Q: The target is putative phosphoserine phosphatase 2 from the Parcubacteria group: MSIYLLRHGETIYQTEKKGLIYPLKESIESIGLTLNGRKMIEAVIPKIREASIDIIYASDFKRTRETAEIISKELKIECVFTDQLRDVNLGVYQGKPKELFYADCPNFLKDFNTRPLGGESLNDVKIRMVNFINNLDNTKNSLIISHGEPLWLLFNPDENGKKENYISLGEFRKL

The starting nanobody, numbered sequentially, is: DVQLVESGGGLVQPGGSLRLSCAASESVNRIGIDAWYRQGPGEQRELVAVIFSSGSTVYADSVKGRFTISRDNAKNMVYLLMSNLRPEDTAVYYCNRGNVQPWGQGTQVTVSS

In silico complex, binder last:
């Protein structure tokens, strides 16, 4: 059994809306991949094929659903959607400028127990991601499609204020 | 096949301490994540502590500051030191070693006056 990770492709939040935190409702309903984002995912399919993936688990946000659907259709792999693989919930800061969030929560990346009002800490996310991994069927090769912070946290980054060795958009990585 | 064996549970008074041990028949943790879970009566199994290959640890809010997970790679052992135990910590405790299945039988911890 092997576990592989994929971060969703580009959305307008890397272009037109750079600097804003995703709004929660629109992440479910309307914010999907750009044309370039779809091309990013298509380009990684040969590497994913080589991994002999048996099943896809994906976050249920539209950007991750669309990422999963491109791969599932091309490789004919079953796909399961779950809210347990969602991006970090930043609570009252959903839809707000990133600059405002980091001004109010300057220690967010230096103390992974920092929890914004109504949201999750990075350690909360680490716990739910580890719990997801620990309960996978260990007879299958799994592809986990999720977001920057949840996937990055599985590699146990240092709490030093920096996002070192972060996972890139459309990056396919073995756990 | 890898077999997981939890031990070290028992009956303890509130405020007491216990040290749980997790033995594995062989070293197979390729993903480098070890964890302790617990399951109380009629409850779902919940994750309480994680240790990564780097030695970094994460704890559920309910046990933070009271429980310490550690690992001894030479002995292929994972431990959970539980301090200042409370009645709500009463549960069967299970370890997980890199998604090894099946789970062990667990070890019962009972905190009662």
């Amino acid at each position: 059994m092997s576990i592989y990770l994929l971060r969703h492709g580009e959305t307008i939040y890397q272009t037109e809306k750079k600097g804003l935190i995703y709004p929660l409702k629109e992440s479910i309903e309307s914010i999907g991949l750009t044309l370039n984002g779809r091309k990013m995912i298509e380009a990684v399919i040969p590497k994913i094929r080589e991994a002999s993936i048996d099943i896809i688990y994906a976050s249920d946000f539209k950007r991750t659903r669309e990422t999963a659907e491109i791969i599932s259709k091309e490789l004919k792999i079953e796909c399961v959607f779950t809210d347990q693989l969602r991006d970090v919930n930043l609570g009252v800061y959903q839809g707000k400028p990133k600059e405002l969030f980091y001004a109010d929560c300057p220690n967010f990346l230096k103390d992974f127990n920092t929890r914004p009002l109504g949201g999750e800490s990075l350690n909360d996310v680490k716990i739910r991601m580890v719990n997801f991994i620990n309960n996978l069927d260990n007879t299958k090769n799994s592809l986990i499609i999720s977001h920057g912070e949840p996937l990055w946290l599985l590699f146990n980054p240092d709490e030093n204020g920096k996002k070192e060795n972060y996972i890139s958009l459309g990056e396919f990585r073995k756990l | 096949d890898v077999q997981l064996v939890e031990s070290g549970g028992g009956l303890v008074q509130p405020g007491g301490s216990l040290r749980l041990s997790c033995a594995a028949s062989e070293s197979v943790n390729r993903i480098g994540i070890d964890a302790w879970y617990r399951q109380g009566p009629g409850e779902q199994r919940e994750l309480v502590a994680v240790i990564f290959s780097s030695g970094s640890t994460v704890y559920a809010d309910s046990v933070k500051g009271r429980f310490t997970i550690s690992r001894d790679n030479a002995k292929n052992m994972v431990y959970l030191l539980m301090s200042n135990l409370r009645p709500e910590d009463t549960a069967v405790y299970y370890c997980n070693r890199g998604n090894v299945q099946p789970w062990g039988q667990g070890t019962q911890v009972t905190v009662s006056s």

A: All structures and outcomes here are computed predictions, not measurements.

Q: What do leucine in place of the binder's Ile31, glutamate in place of Ala35 and leucine in place of Val100 do together?

A: Predicted affinity falls sharply. Originally, Ile31 in CDR1 rests against target Leu175, while Ala35 and Val100 only graze target Asn134 and Asn138, respectively. The candidate cannot be placed reliably, and no single replacement can be blamed.

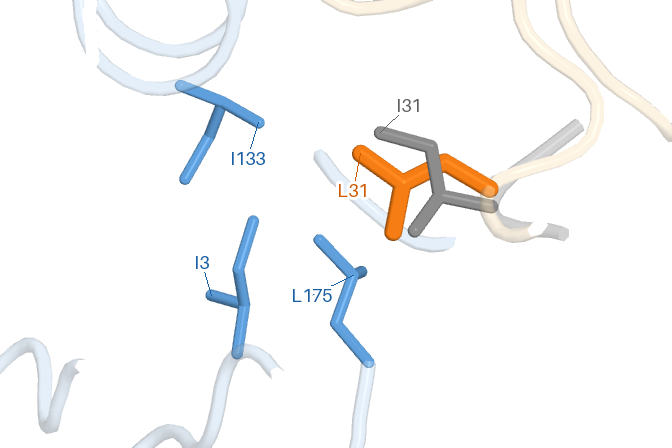
Leucine (orange) in place of Ile31 (gray), overlaid on the earlier pose, with target Ile3, Ile133 and Leu175 (blue). These views use one predicted model apiece and draw its polar contacts as dashes; the description keeps to bonds found in a majority of the models.

Q: What about arginine in place of Gln101?

A: It is computed to be unfavorable. This CDR3 position still lies against target Asn138, but its hydrogen bond moves from the target backbone at Leu136 to Asn134. Glutamine may fit that loop better.

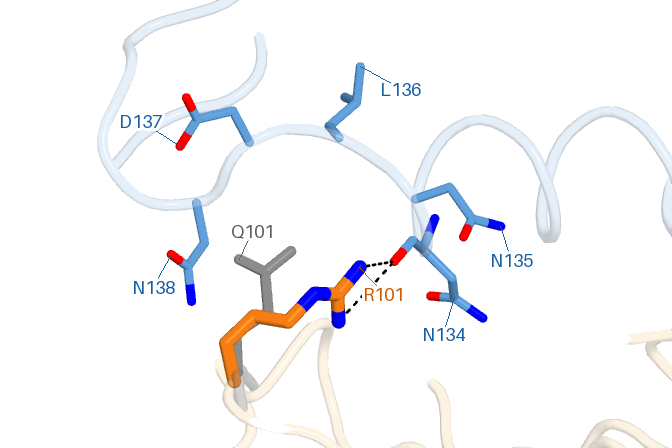
Arginine in place of Gln101, with target Asn134, Leu136 and Asn138.

Q: And valine in place of Ile31?

A: The candidate is predicted to bind more weakly. One carbon smaller, valine loses the packing against target Leu175 and only brushes Ile3, suggesting that this hydrophobic patch needs more reach.

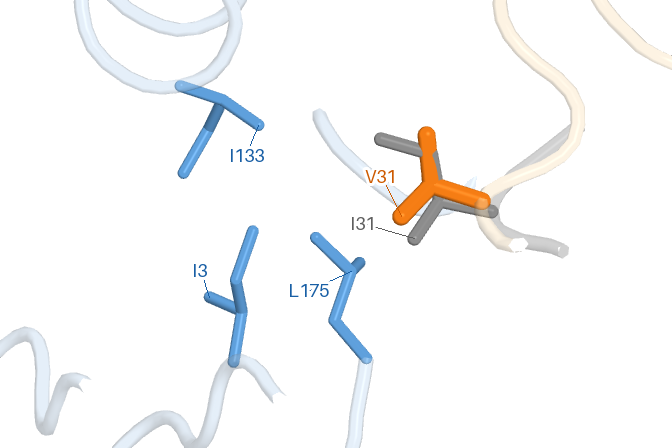
Valine in place of Ile31, with target Ile3, Ile133 and Leu175.

Q: How about isoleucine in place of Val28, aspartate in place of Ser54 and asparagine in place of Gln101?

A: The combination is computed to be strongly unfavorable. Val28 has no lasting contact beforehand, whereas Ser54 and Gln101 hydrogen-bond to target Asn156 and the Leu136 backbone, respectively. Without a dependable new pose, the cause remains open.

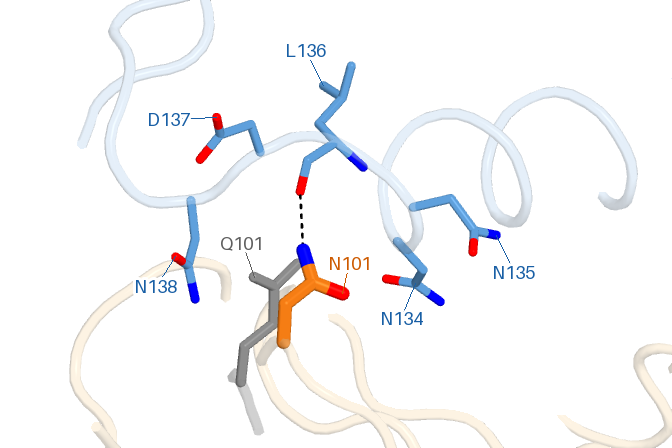
Asparagine in place of Gln101, with target Asn134, Leu136 and Asn138.

Q: What does glutamate in place of Ser56 do?

A: Predicted affinity falls steeply. This CDR2 serine hydrogen-bonds to target Asn156, and with glutamate no convincing complex emerges. A longer, charged side chain may be hard to accommodate here.

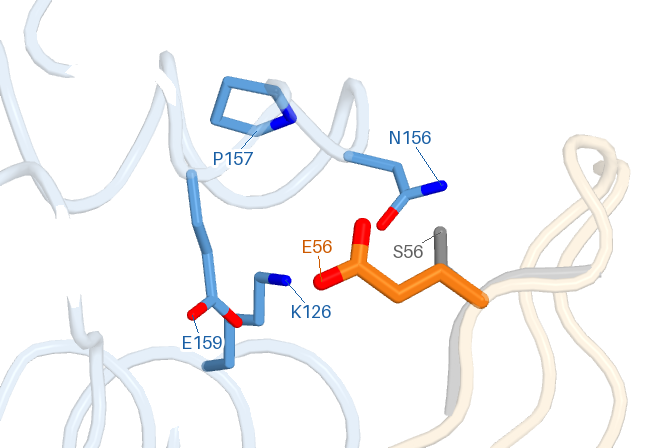
Glutamate in place of Ser56, with target Lys126, Asn156 and Glu159.

Q: And arginine in place of Phe52?

A: This candidate is predicted to bind far more weakly. The original CDR2 ring lies against target Lys126, Val130 and Asn156. Arginine leaves the pose uncertain, perhaps because it removes that ring and brings positive charge near the lysine.

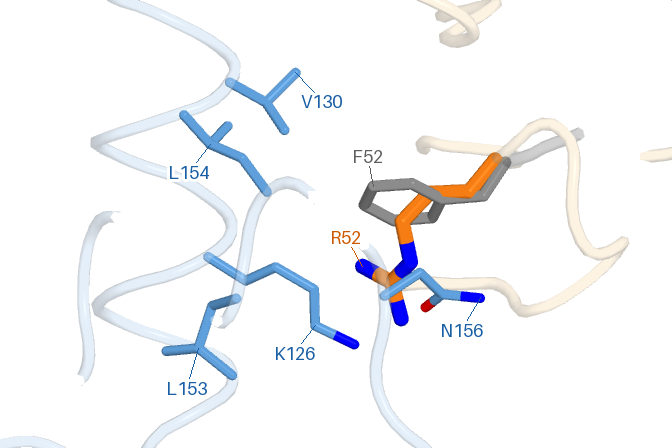
Arginine in place of Phe52, overlaid on the earlier pose, with target Lys126, Val130 and Asn156.

Q: What about glycine in place of Ser56?

A: Predicted affinity rises, and this candidate succeeds the starting design as the current lead. Glycine gives up the hydrogen bond to target Asn156 and hardly touches it, so contacts do not explain the gain. Less bulk or more backbone freedom may suit CDR2.

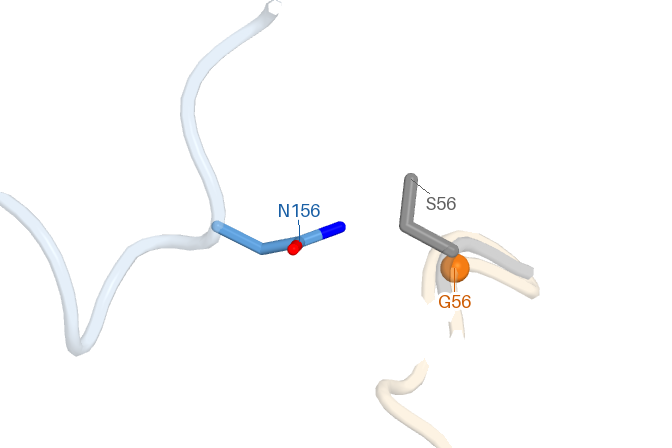
Glycine in place of Ser56, with target Asn156.

Q: And tryptophan in place of Phe52?

A: It is computed to be favorable and joins the current lead. Tryptophan keeps the packing against target Lys126, Val130 and Asn156 and adds a hydrogen bond to the Leu154 backbone. Its larger ring system, with an NH donor, apparently outweighs two losses: binder Ile33's packing against target Val130, and binder Ser54's bond to target Asn156.

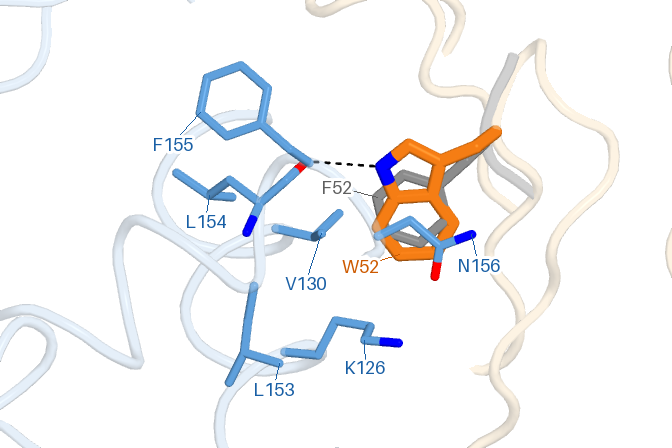
Tryptophan in place of Phe52, with target Lys126, Val130, Leu154 and Asn156.

Q: What happens with phenylalanine in place of Ile31, isoleucine in place of Val50 and glycine in place of Ser54?

A: The candidate is predicted to bind more tightly, so all three enter the current lead. Phe31 reaches target Met1 and Ile3 as well as Leu175. Ile50 in CDR2 covers target Ile127 as well as Val130, while Gly54 gives up only a glancing contact with target Asn156. Binder Ile33 also regains target Val130. Broader hydrophobic packing plausibly helps, though no replacement is isolated.

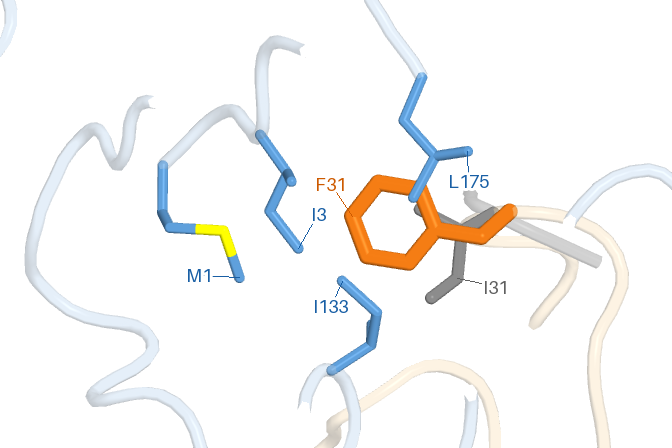
Phenylalanine in place of Ile31, with target Met1, Ile3 and Leu175.

Q: What about phenylalanine in place of Trp52?

A: Predicted affinity falls. The ring still meets target Lys126, Val130 and Asn156 but cannot hydrogen-bond to the Leu154 backbone, which suggests that this bond contributes.

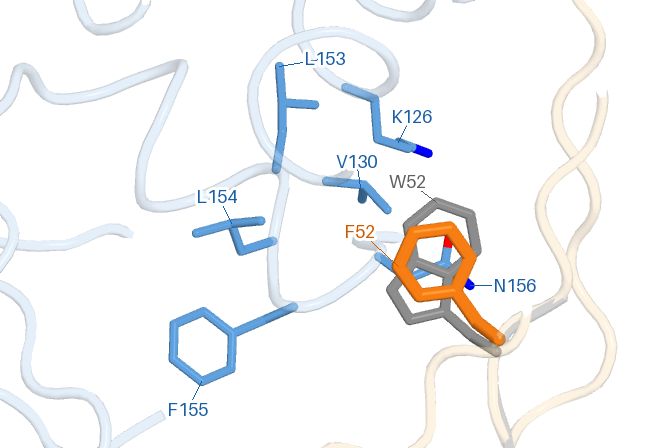
Phenylalanine in place of Trp52, with target Lys126, Val130, Leu154 and Asn156.

Q: And leucine in place of Trp52?

A: That is computed to be highly unfavorable. Leucine retains target Lys126 and Asn156 but loses both Val130 and the Leu154 bond. Binder Leu47 also loses target Val130. A broad aromatic face seems important here.

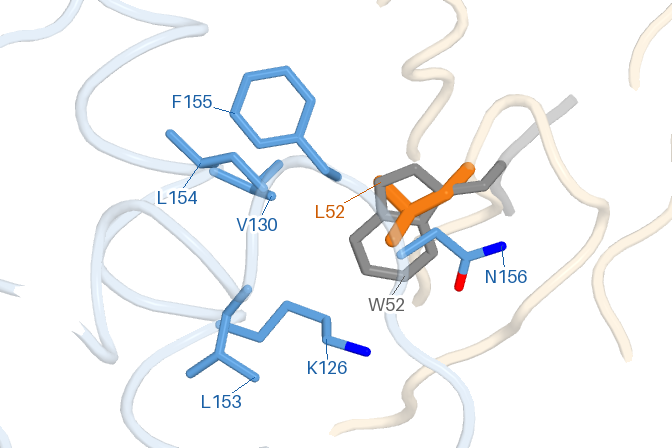
Leucine in place of Trp52, with target Lys126, Val130, Leu154 and Asn156.

Q: How do tyrosine in place of Trp52, phenylalanine in place of Tyr59 and glutamine in place of Asn99 fare?

A: Predicted affinity falls greatly. The binder shifts, leaving Tyr52 against target Asn123 and Ile127, away from tryptophan's partners. Position 59 loses a faint contact with target Ile127, and Gln99 merely skims target Asn134, losing the hydrogen bonds to Leu136 and Asn138. Which replacement drives the shift is unresolved.

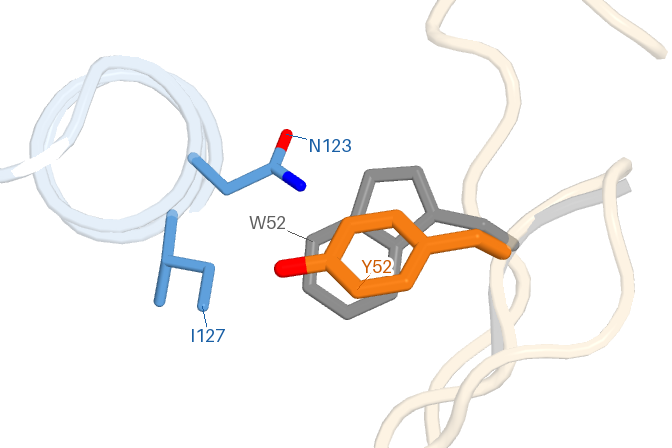
Tyrosine in place of Trp52, with the old binder overlaid on the new pose beside target Asn123 and Ile127.

Q: What does aspartate in place of Gln101 do?

A: The candidate is predicted to bind more weakly. In the current lead, glutamine hydrogen-bonds to the target backbone at Leu136 and Asn138. Aspartate only grazes Asn138, probably because its side chain is shorter and lacks a donor.

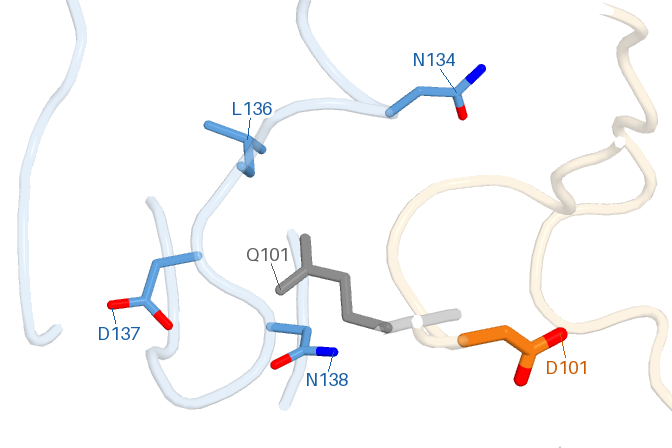
Aspartate in place of Gln101, with target Leu136, Asp137 and Asn138.

Q: And aspartate in place of Gly56?

A: It is computed to be unfavorable. Both residues scarcely touch target Asn156, so contacts offer no explanation. As with glutamate, bulk or negative charge may be unwelcome.

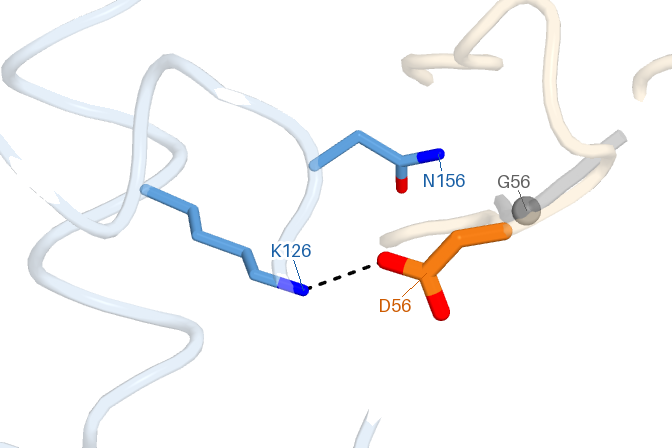
Aspartate in place of Gly56, with target Lys126 and Asn156.

Q: What about valine in place of Asn99?

A: Predicted affinity falls sharply. This CDR3 valine nestles against target Met1, Ile133 and Leu136, and its backbone still bonds to Asn138. However, the hydrogen bond to the target's Leu136 backbone disappears, as does binder Gln101's bond to target Asn138. New hydrophobic contacts apparently cannot replace this polar network.

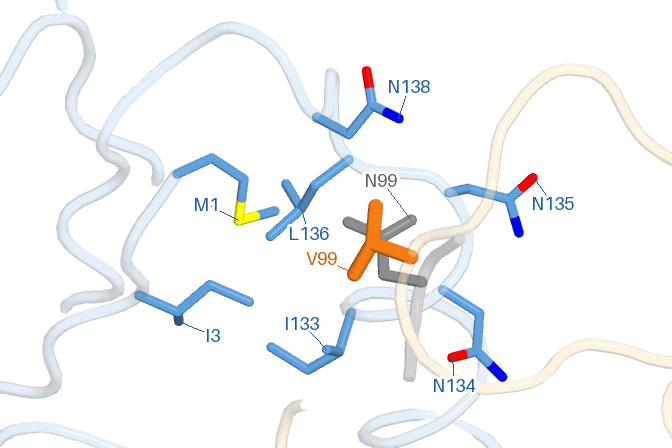
Valine in place of Asn99, with target Met1, Ile133, Leu136 and Asn138.

Q: And tyrosine in place of Arg30?

A: This candidate is predicted to bind more weakly. Arg30 in CDR1 leans on target Met1, whereas tyrosine finds no stable partner. Arginine's flexible chain may reach where a rigid ring cannot.

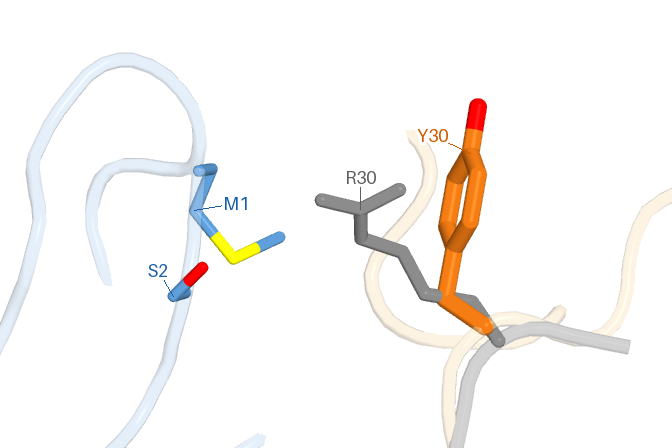
Tyrosine in place of Arg30, with target Met1 and Ser2.

Q: What comes of tyrosine in place of Phe31, valine in place of Ile33 and proline in place of Asn96?

A: Together they are computed to be strongly unfavorable. Tyr31 keeps target Leu175 but trades Met1 and Ile3 for Ile133 and a hydrogen bond to Asn134. Val33 hardly reaches target Val130, and Pro96 in CDR3 loses the packing against target Asn134. Any of these losses could contribute.

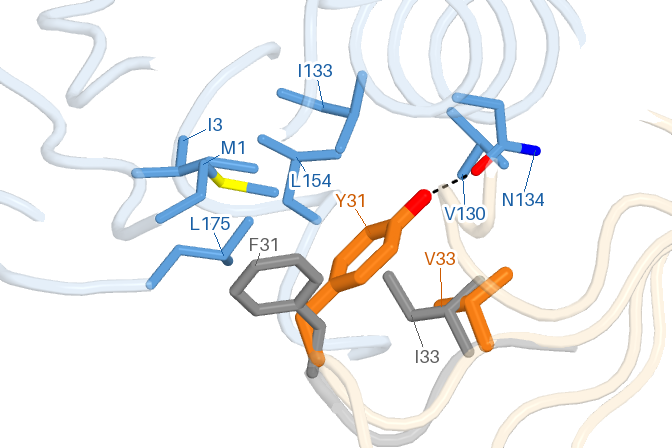
Tyrosine in place of Phe31 and valine in place of Ile33, with target Met1, Ile3, Val130, Asn134 and Leu175.

Q: Which design comes out best overall?

A: The current lead, which has acquired Phe31, Ile50, Trp52, Gly54 and Gly56. It has a confidently modelled interface and is predicted to bind far more tightly than the start: DVQLVESGGGLVQPGGSLRLSCAASESVNRFGIDAWYRQGPGEQRELVAIIWSGGGTVYADSVKGRFTISRDNAKNMVYLLMSNLRPEDTAVYYCNRGNVQPWGQGTQVTVSS

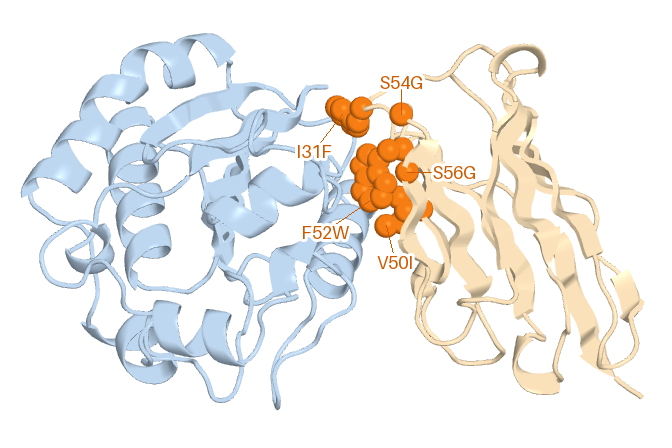
The final complex, with the target pale blue, the binder pale orange and side chains differing from the start as orange spheres.

Q: What does this target want from a binder?

A: The predictions favor hydrophobic coverage of the target helix around Ile127 and Val130, supplied by binder Ile33, Leu47, Ile50, Trp52 and Val58. Tryptophan is the clearest preference, combining an aromatic face with a bond to the target's Leu154 backbone. Binder Arg30 and Phe31 together cover target Met1, Ile3 and Leu175, although Phe31, Ile50 and Gly54 are supported only as a group.

The target loop at Leu136 and Asn138 appears to suit the amides of binder Asn99 and Gln101, while glycine is favored at binder position 56. In the framework, Tyr37 hydrogen-bonds to target Asn131 and Asn134, Lys64 bonds to target Asn113, and Asp61 forms a salt bridge with target Arg115, though no candidate tests these.

On the binder, the predictions argue against shortening position 31 to valine, replacing Trp52, placing acids at 56 or 101, putting tyrosine at 30 or arginine at 101, and trading Asn99's side-chain hydrogen bonding for hydrophobic contact.